# Mutating a minibinder against a MaoC-like dehydratase domain

The target is a bacterial protein annotated as "N-terminal of MaoC-like dehydratase domain-containing protein".

Target sequence: MPLRAKVEGPVMVFEEMEVGAEMPELRVAFDEDMQGRFLAALKEENPWYSRESPWGGPITYHPLLDDAPMEATMHRFQYPFGFVHAMQETQFINPLPLGKPARITTKVADKYEKRGRGYIVIESLIVDEDGVEIMRTRNHAMIEDERVRKAAGLGLLHVPISSAAKPNKGGTGEDKP

Starting binder sequence: KKIKTKKIKVKNEEEALKLAASVFLKRRAKKGNSEIYGVMSDDDDDDDGSLYATLYYDDDDDD

Backbone model:
Amino acid sequence: MPLRAKVEGPVMVFEEMEVGAEMPELRVAFDEDMQGRFLAALKEENPWYSRESPWGGPITYHPLLDDAPMEATMHRFQYPFGFVHAMQETQFINPLPLGKPARITTKVADKYEKRGRGYIVIESLIVDEDGVEIMRTRNHAMIEDERVRKAAGLGLLHVPISSAAKPNKGGTGEDKP
Amino acid sequence: KKIKTKKIKVKNEEEALKLAASVFLKRRAKKGNSEIYGVMSDDDDDDDGSLYATLYYDDDDDD
Repeated sequence: MPLRAKVEGPVMVFEEMEVGAEMPELRVAFDEDMQGRFLAALKEENPWYSRESPWGGPITYHPLLDDAPMEATMHRFQYPFGFVHAMQETQFINPLPLGKPARITTKVADKYEKRGRGYIVIESLIVDEDGVEIMRTRNHAMIEDERVRKAAGLGLLHVPISSAAKPNKGGTGEDKP
Repeated sequence: KKIKTKKIKVKNEEEALKLAASVFLKRRAKKGNSEIYGVMSDDDDDDDGSLYATLYYDDDDDD
């Protein structure tokens, strides 16, 4: 299945990431069965996602699109072990009819250091086939911890690693065939 | 023209997104041109391990 297949790309290295770097464009269209599973799992009961809405038919559940930055990034890069999802910024712009095709463009929007940790900001913009902007979302990921890297390079691994480096996404360790 | 801000304690990111999407749709259905901007982050001042969502939206209800 090519849709979720990940490319064996390089591991992101904080110093090497460039603002403006682009991820491969994604094209999506959610159908009733795919969305219905997520609505049930998330206990979302708003009928506008499965029946008539003020915009006509059912609409796409916007939260499904919020993982776009990470999803697109995994088509070009691998996340380093121990990365942390630190912040999410999401702009809800327009509803998207369920089943209507949309395109996701994704880029490195910013990078910054904070207390010896390197963060990459990856921004996705979701636009439907008619050019209507649906959603813009930004993921802030800590992908470098200078103190851990320095200790590892010196062979000093007896110091406890900060709990802030714990993985918070269980799916990142699952390899897709 | 005025921007309203709501800071709401949430249990996790999924709850924050679900809340923000709900606010967005209700306002959009009512007004036709409303957008919502949301930020999920922790708050050091009230840090009991809680996660907060901050929603920013246009205050057209008073017009």

Every structure and outcome here comes from computational prediction, not from measurement.

## Candidate 1: E35D

Problem: Binder loop residue E35 hydrogen-bonds to target Q91 and rests against I93. What happens when aspartate keeps its charge but shortens it by one carbon?

Solution: The candidate ranks far lower, and the model cannot place it confidently on the target. The shorter side chain may fail to reach Q91 and I93, though there is no reliable structure to check. The starting design remains the parent sequence.

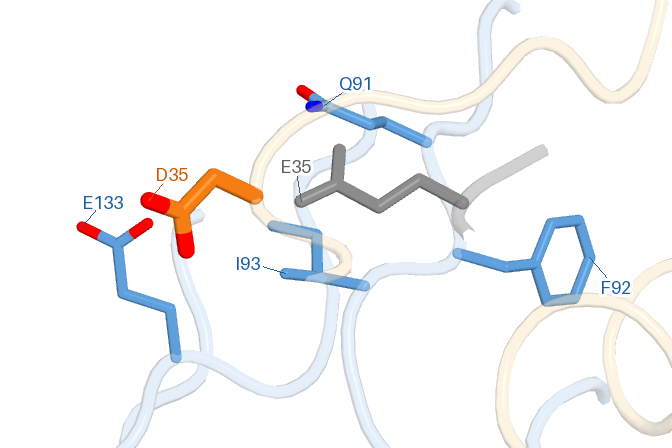
E35D overlaid on the parent's pose, with the old side chain in gray, the new one in orange and target Q91, F92, I93 and E133 in blue. Throughout, dashed lines are the polar contacts of just the one model drawn; some don't hold up in repeat predictions, and the text doesn't count them.

## Candidate 2: K18F+F24I

Problem: On the binder helix, K18 hydrogen-bonds to the target backbone at L42 and K43 and touches E44, while F24 lies against target H62 and F92 through P95. How do phenylalanine and isoleucine fare in their places?

Solution: Binding is predicted to be far worse, and the parent sequence stays. No dependable pose emerges. Losing either the lysine's hydrogen bonds or the broad ring at position 24 could be responsible.

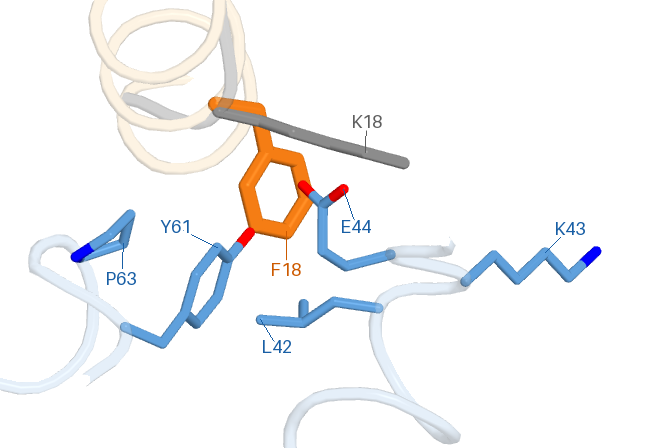
K18F overlaid on the parent's pose, near target L42, K43, E44, Y61 and P63.

## Candidate 3: A21Y+E35Y

Problem: Binder helix residue A21 touches target P63, and binder E35 meets target Q91 and I93. What does a tyrosine at each position do?

Solution: The rank is about the same, so neither mutation is kept. Y21 contacts target Y49, Y61, H62, P63 and F92, hydrogen-bonding to H62 and the T60 backbone. Y35 retains target I93 but gives up the bond to Q91. Gains and losses may cancel.

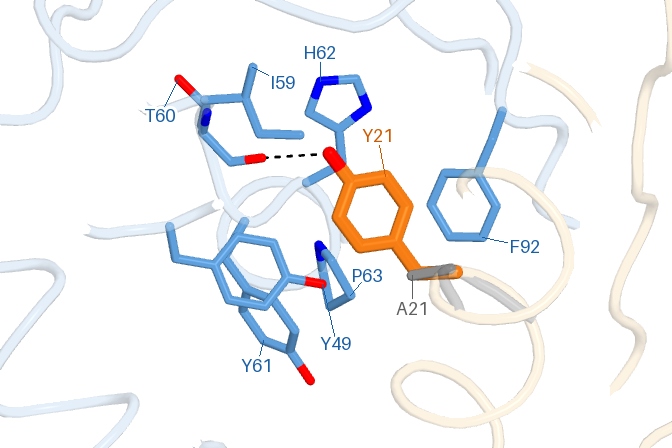
A21Y among target Y49, T60, Y61, H62, P63 and F92.

## Candidate 4: F24W+M40S

Problem: Binder F24 covers target H62 and F92 through P95, while M40, on the binder strand, pairs its backbone with target Q88. What follows from enlarging the first and shrinking the second?

Solution: The pair is predicted to bind worse and is dropped. W24 keeps those neighbors and adds a hydrogen bond to the target F92 backbone. S40 touches target M87 but no longer pairs with Q88, and binder Y37 loses target E89. A loosened strand may outweigh anything tryptophan offers.

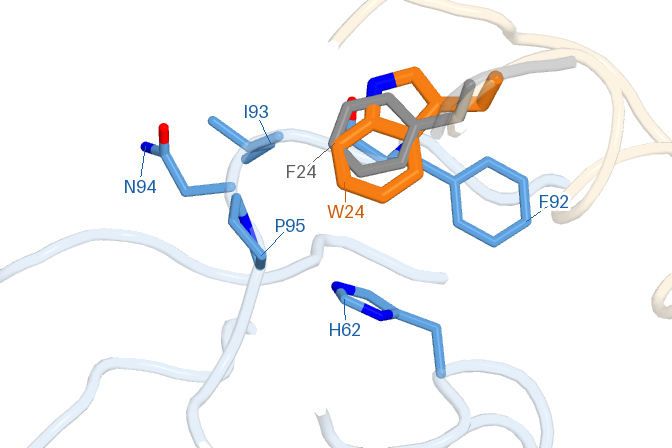
F24W beside target H62, F92, I93, N94 and P95.

## Candidate 5: I36V

Problem: Binder strand residue I36 both leans on target F92 and shares a backbone hydrogen bond with it. Does removing one carbon matter?

Solution: Yes, the candidate ranks higher and becomes the parent sequence. V36 keeps the backbone bond but loses the packing, so the contacts do not explain the gain. Valine may preserve the branched shape that suits a strand while fitting more easily.

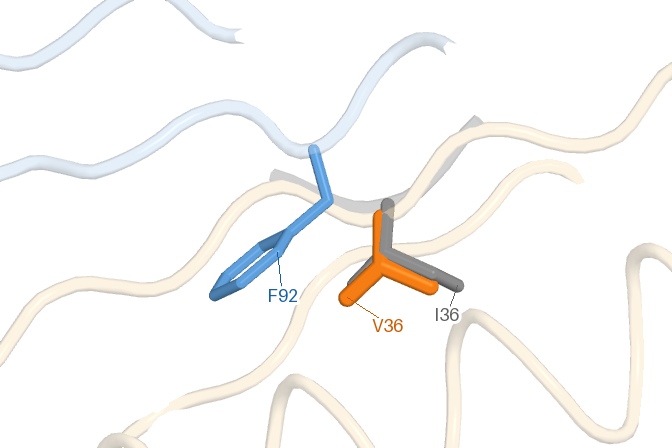
I36V next to target F92.

## Candidate 6: E35A+D44Y

Problem: In the binder's loops, E35 engages target Q91 and I93, and D44 forms a salt bridge with target K114. What is the effect of replacing both acids?

Solution: By the model, this candidate is less likely to bind, and it is set aside. A35 only grazes target F92, Y44 finds no lasting partner, and binder V36 loses its backbone bond to F92. Either acid may help hold the intervening strand in place.

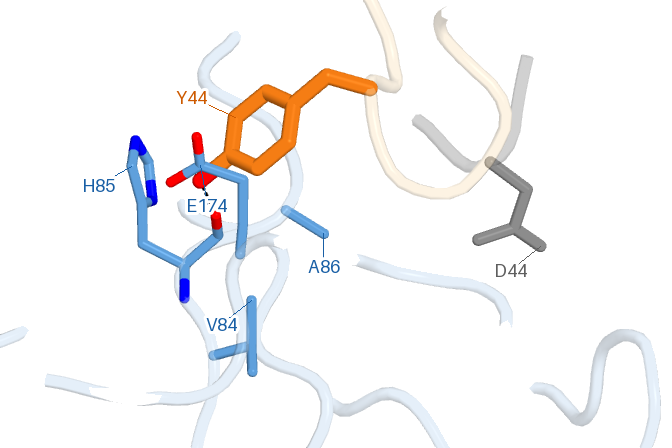
D44Y near target V84, H85, A86 and E174, with the parent overlaid on the new pose.

## Candidate 7: E13K+S41Y

Problem: Binder helix residue E13 hydrogen-bonds to target H85 and sits near the similarly charged D66. Binder strand residue S41 touches target M87. How does a charge reversal combined with an added ring turn out?

Solution: Together they are predicted to stabilize the complex, and both join I36V in the parent sequence. K13 forms a salt bridge with target D66 and touches H85, while Y41 hydrogen-bonds to H85 and lies against H85 and A86. Turning repulsion into attraction is a plausible cause, but the tyrosine's share cannot be separated.

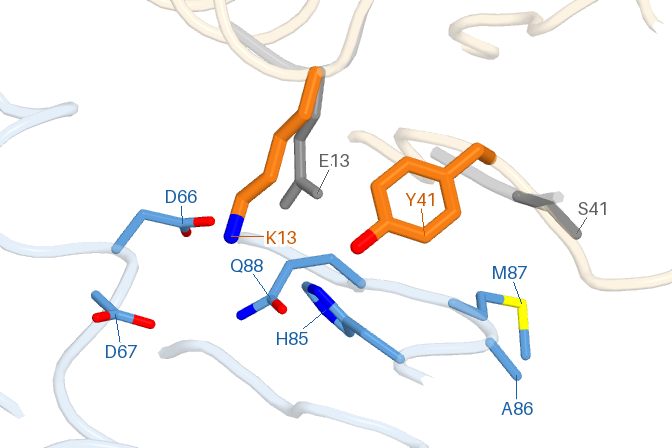
E13K+S41Y with target D66, D67, H85, A86, M87 and Q88.

## Candidate 8: R28F+V39A

Problem: Binder helix residue R28 lies along target W55, N94 and P95, hydrogen-bonding to N94 and the I93 backbone. Binder strand residue V39 touches target M87. Do phenylalanine and alanine suit these sites?

Solution: The candidate ranks lower, leaving the parent sequence unchanged. F28 retains the packing, but its ring cannot supply those hydrogen bonds. A39 merely brushes target Q88 and E89, and binder Y37 loses E89. Either mutation could account for the decline.

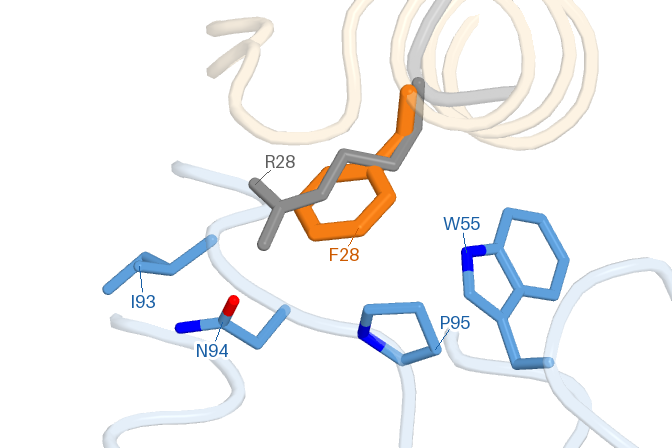
R28F beside target W55, I93, N94 and P95.

## Candidate 9: V36A+D43N

Problem: Binder V36 pairs its backbone with target F92. Binder loop residue D43 pairs with and touches target A86, and forms a salt bridge with K114. What if one is trimmed and the other neutralized?

Solution: Predicted binding worsens, and neither mutation is retained. A36 loses the F92 bond, while N43 keeps its A86 bond without the salt bridge. Alanine's weaker preference for strands, the missing charge, or both may be the cause.

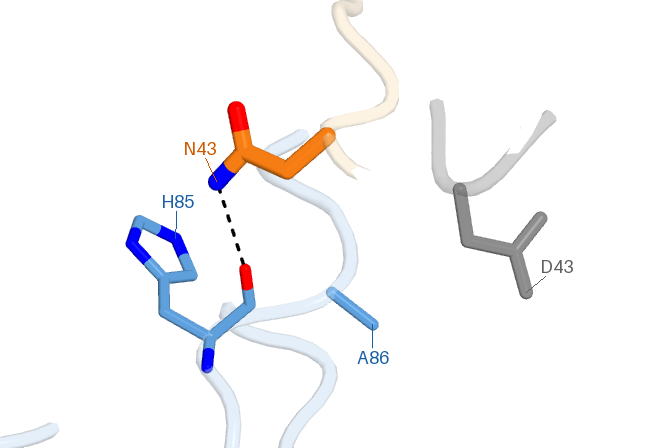
D43N near target H85 and A86, with the parent overlaid on the new pose.

## Candidate 10: M40W

Problem: Binder M40 rests against target Q88 and pairs with its backbone. What does a bulky tryptophan change?

Solution: Predicted binding hardly moves, so the parent sequence keeps methionine. W40 preserves both interactions and also reaches target T90. Since the serine candidate lost the backbone bond and ranked lower, pairing may matter more here than extra surface.

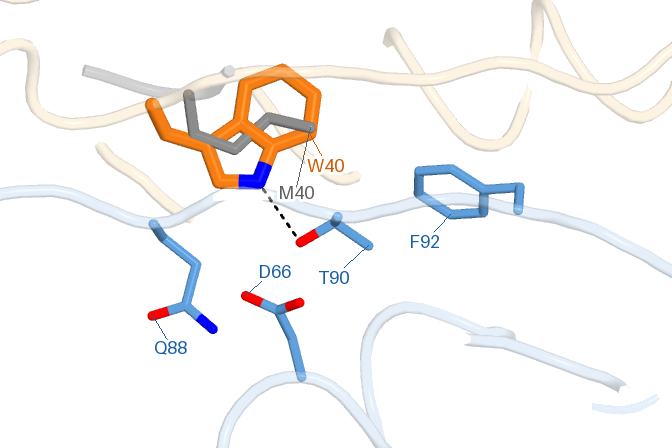
M40W with target D66, Q88, T90 and F92.

## Candidate 11: Y37N+V39Y

Problem: Binder Y37 hydrogen-bonds to target E89 and lies across E89 and Q91, while binder V39 touches target M87. What comes of moving the tyrosine two places along the strand?

Solution: This is predicted to destabilize the complex greatly, and the parent sequence stands. N37 now pairs with target F92 and Y39 with T90, the former partners of binder residues 36 and 38. Y39 also hydrogen-bonds to target D66, while binder R28 loses much of its hold. The strand appears to slip by one residue, which may disturb the helix too.

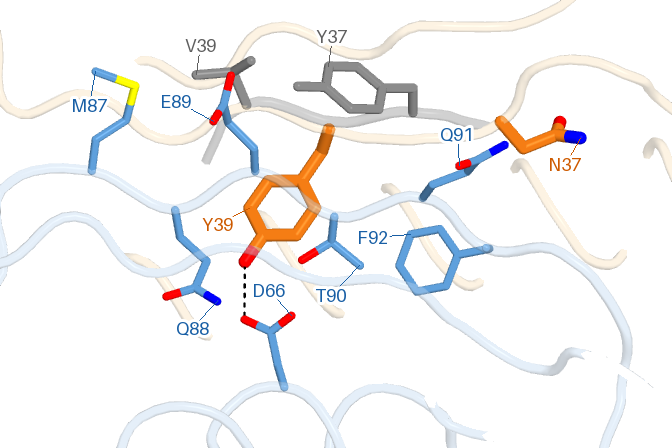
Y37N+V39Y alongside target D66 and M87 through F92.

## Candidate 12: L17A+V36T

Problem: Binder helix residue L17 contacts target P63 and D66, and binder V36 pairs with target F92. How do a smaller side chain at 17 and a polar one at 36 compare?

Solution: They rank about level with the parent sequence and are not adopted. A17 still touches P63, and T36 pairs with and touches F92, although binder K13 loses its salt bridge to D66. Threonine branches like valine, which may preserve the strand.

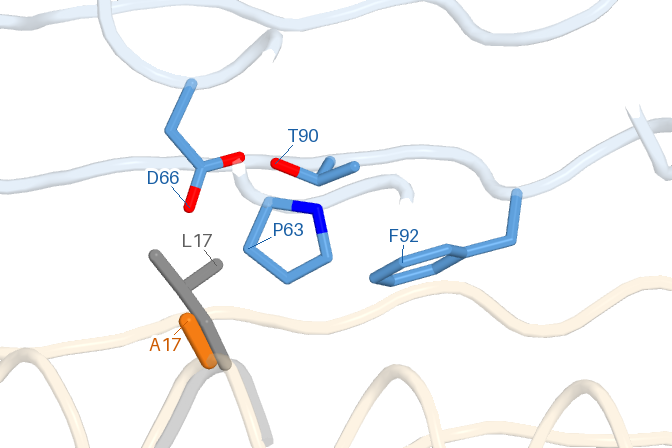
L17A near target P63, D66, T90 and F92.

## Candidate 13: K18R+G38T

Problem: Binder K18 now just touches target E44, and binder strand residue G38 pairs its backbone with target T90. What do arginine and threonine bring?

Solution: The model finds binding about as likely as before, so the parent sequence is retained. R18 adds a salt bridge with target E44 and contact with Y61. T38 keeps the T90 bond and adds packing there. The loss of binder D44's salt bridge to target K114 might offset these gains.

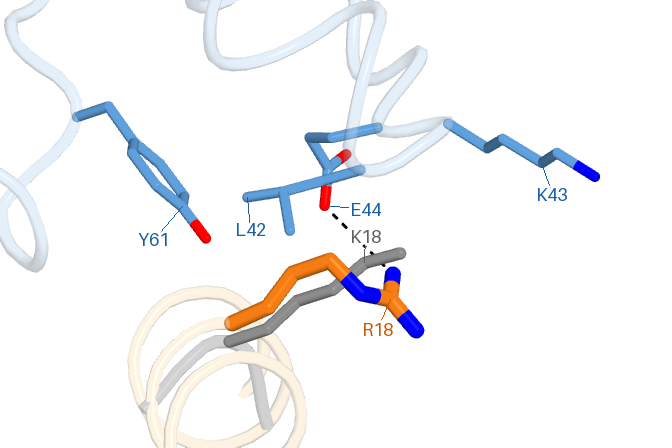
K18R beside target L42, K43, E44 and Y61.

## Candidate 14: L25M+G38Y

Problem: Binder helix residue L25 nestles among target W48, Y49, W55 and I59, while binder G38 pairs with target T90. How does the complex respond to methionine and tyrosine?

Solution: The candidate is predicted to bind worse and is discarded. M25 loses Y49. Y38 keeps the backbone bond, touches target T90 and F92, and hydrogen-bonds to D66. Methionine may fill the hydrophobic patch less well, or the tyrosine may crowd the interface.

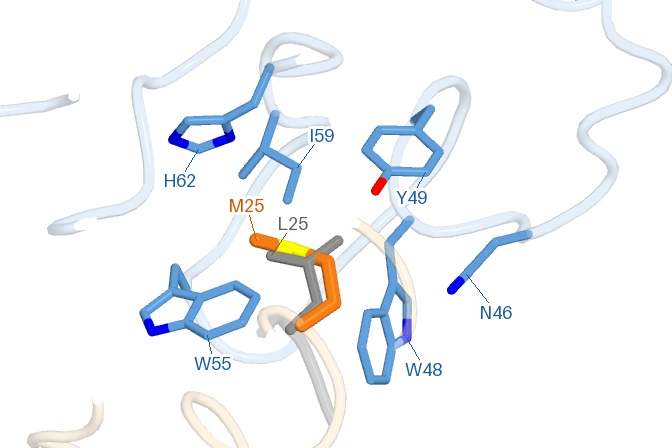
L25M among target W48, Y49, W55, I59 and H62.

## Candidate 15: F24M

Problem: Binder F24 currently contacts target H62, F92, I93 and N94. What happens when a flexible hydrophobic chain replaces its ring?

Solution: The rank falls sharply, and F24 stays in the parent sequence. M24 reaches only H62 and F92, and binder K13, R28 and Y37 each lose an interaction. With no second mutation involved, the result suggests that this site needs a broad, rigid ring as well as hydrophobicity.

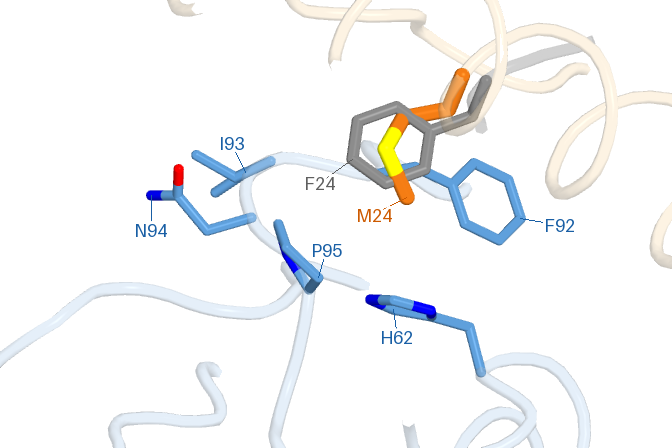
F24M with target H62, F92, I93, N94 and P95.

## Candidate 16: G38R

Problem: Binder G38 meets target T90 through its backbone alone. How does a long, positively charged side chain fare here?

Solution: Binding becomes less likely, by the model, and the mutation is not kept. R38 loses the backbone bond and scarcely meets T90, while binder R28 loses interactions with target I93, N94 and P95. Accommodating a large charged group may pry the strands apart.

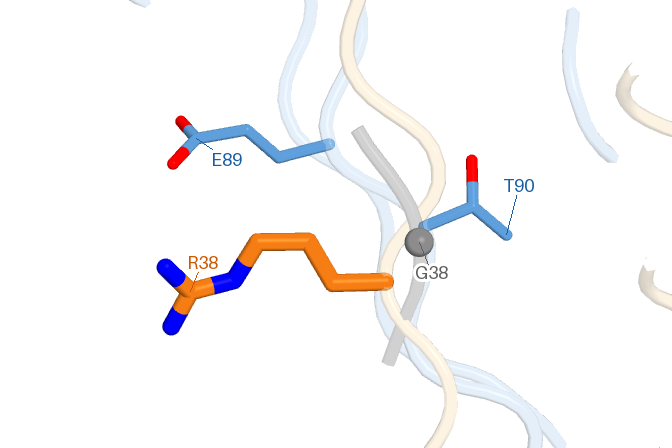
G38R next to target E89 and T90.

## Candidate 17: A20D+E35F

Problem: Binder helix residue A20 sits against target F92, and binder E35 engages target Q91 and I93. What results from adding an acid at one site and replacing an acid with a ring at the other?

Solution: The candidate ranks far below the parent sequence, which is kept. No trustworthy pose is available, but burying a charge against F92 is probably costly. Tyrosine at 35 is tolerated alongside A21Y, which casts suspicion on A20D without isolating it.

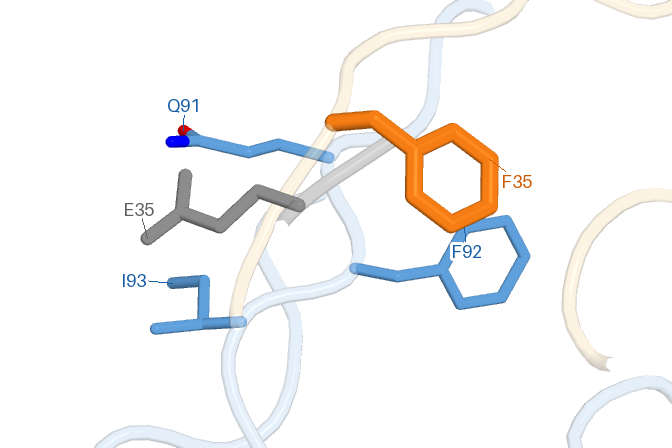
E35F near target Q91, F92 and I93.

## Candidate 18: K18R+G38M

Problem: Binder K18 touches target E44, and binder G38 pairs with target T90. What happens when arginine at 18 comes with methionine at 38?

Solution: This pair is predicted to bind better and enters the parent sequence. R18 again forms the E44 salt bridge and touches target Y61, while M38 keeps the backbone bond. Binder L17 gains target T90, and binder A21 gains target F92. Only position 38 differs from K18R+G38T, so methionine is favored over threonine alongside R18. It adds no target contact itself and may instead help seat the helix.

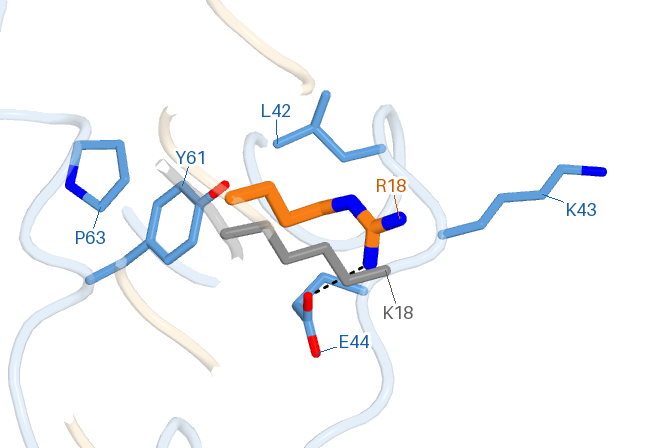
K18R with target L42, K43, E44, Y61 and P63.

## What the predictions favor

The best design carries E13K+K18R+I36V+G38M+S41Y. It ranks far higher than the start, and its interface is confidently predicted.

Final binder sequence: KKIKTKKIKVKNKEEALRLAASVFLKRRAKKGNSEVYMVMYDDDDDDDGSLYATLYYDDDDDD

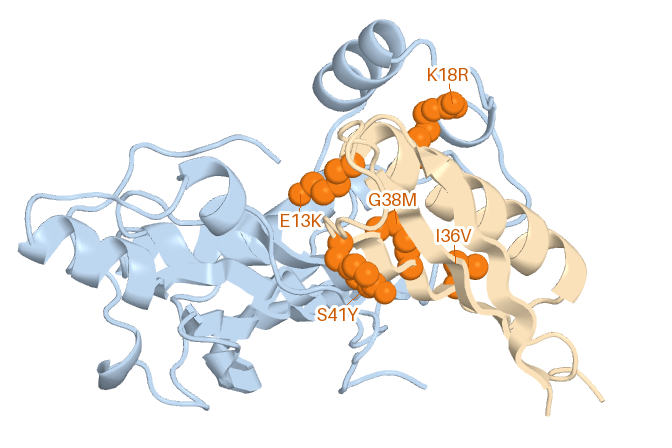
The whole final complex, with the target in pale blue, the binder in pale orange and side chains that differ from the start as orange spheres.

On the binder helix, the predictions favor phenylalanine at 24, against target H62 and F92 through N94. The best design also keeps a small nonpolar A20 against target F92, L25 in the target's W48, Y49, W55 and I59 patch, and R28 hydrogen-bonding to target I93 and N94. Positive side chains at 13 and 18 complement target D66, D67 and E44. Apart from position 24, these preferences rest on paired mutations.

Along the binder strand, the predictions favor backbone pairing with target F92, T90 and Q88, using valine at 36, methionine at 38 alongside R18, and methionine or tryptophan at 40. Binder E35 and Y37 add hydrogen bonds to target Q91 and E89, and Y41 ends up against target M87.

The clearest mutations to avoid are F24M, E35D and G38R, each of which lowers predicted binding alone. Paired mutations also caution against a charge at 20 and against changes that unpair the strand or shift its register.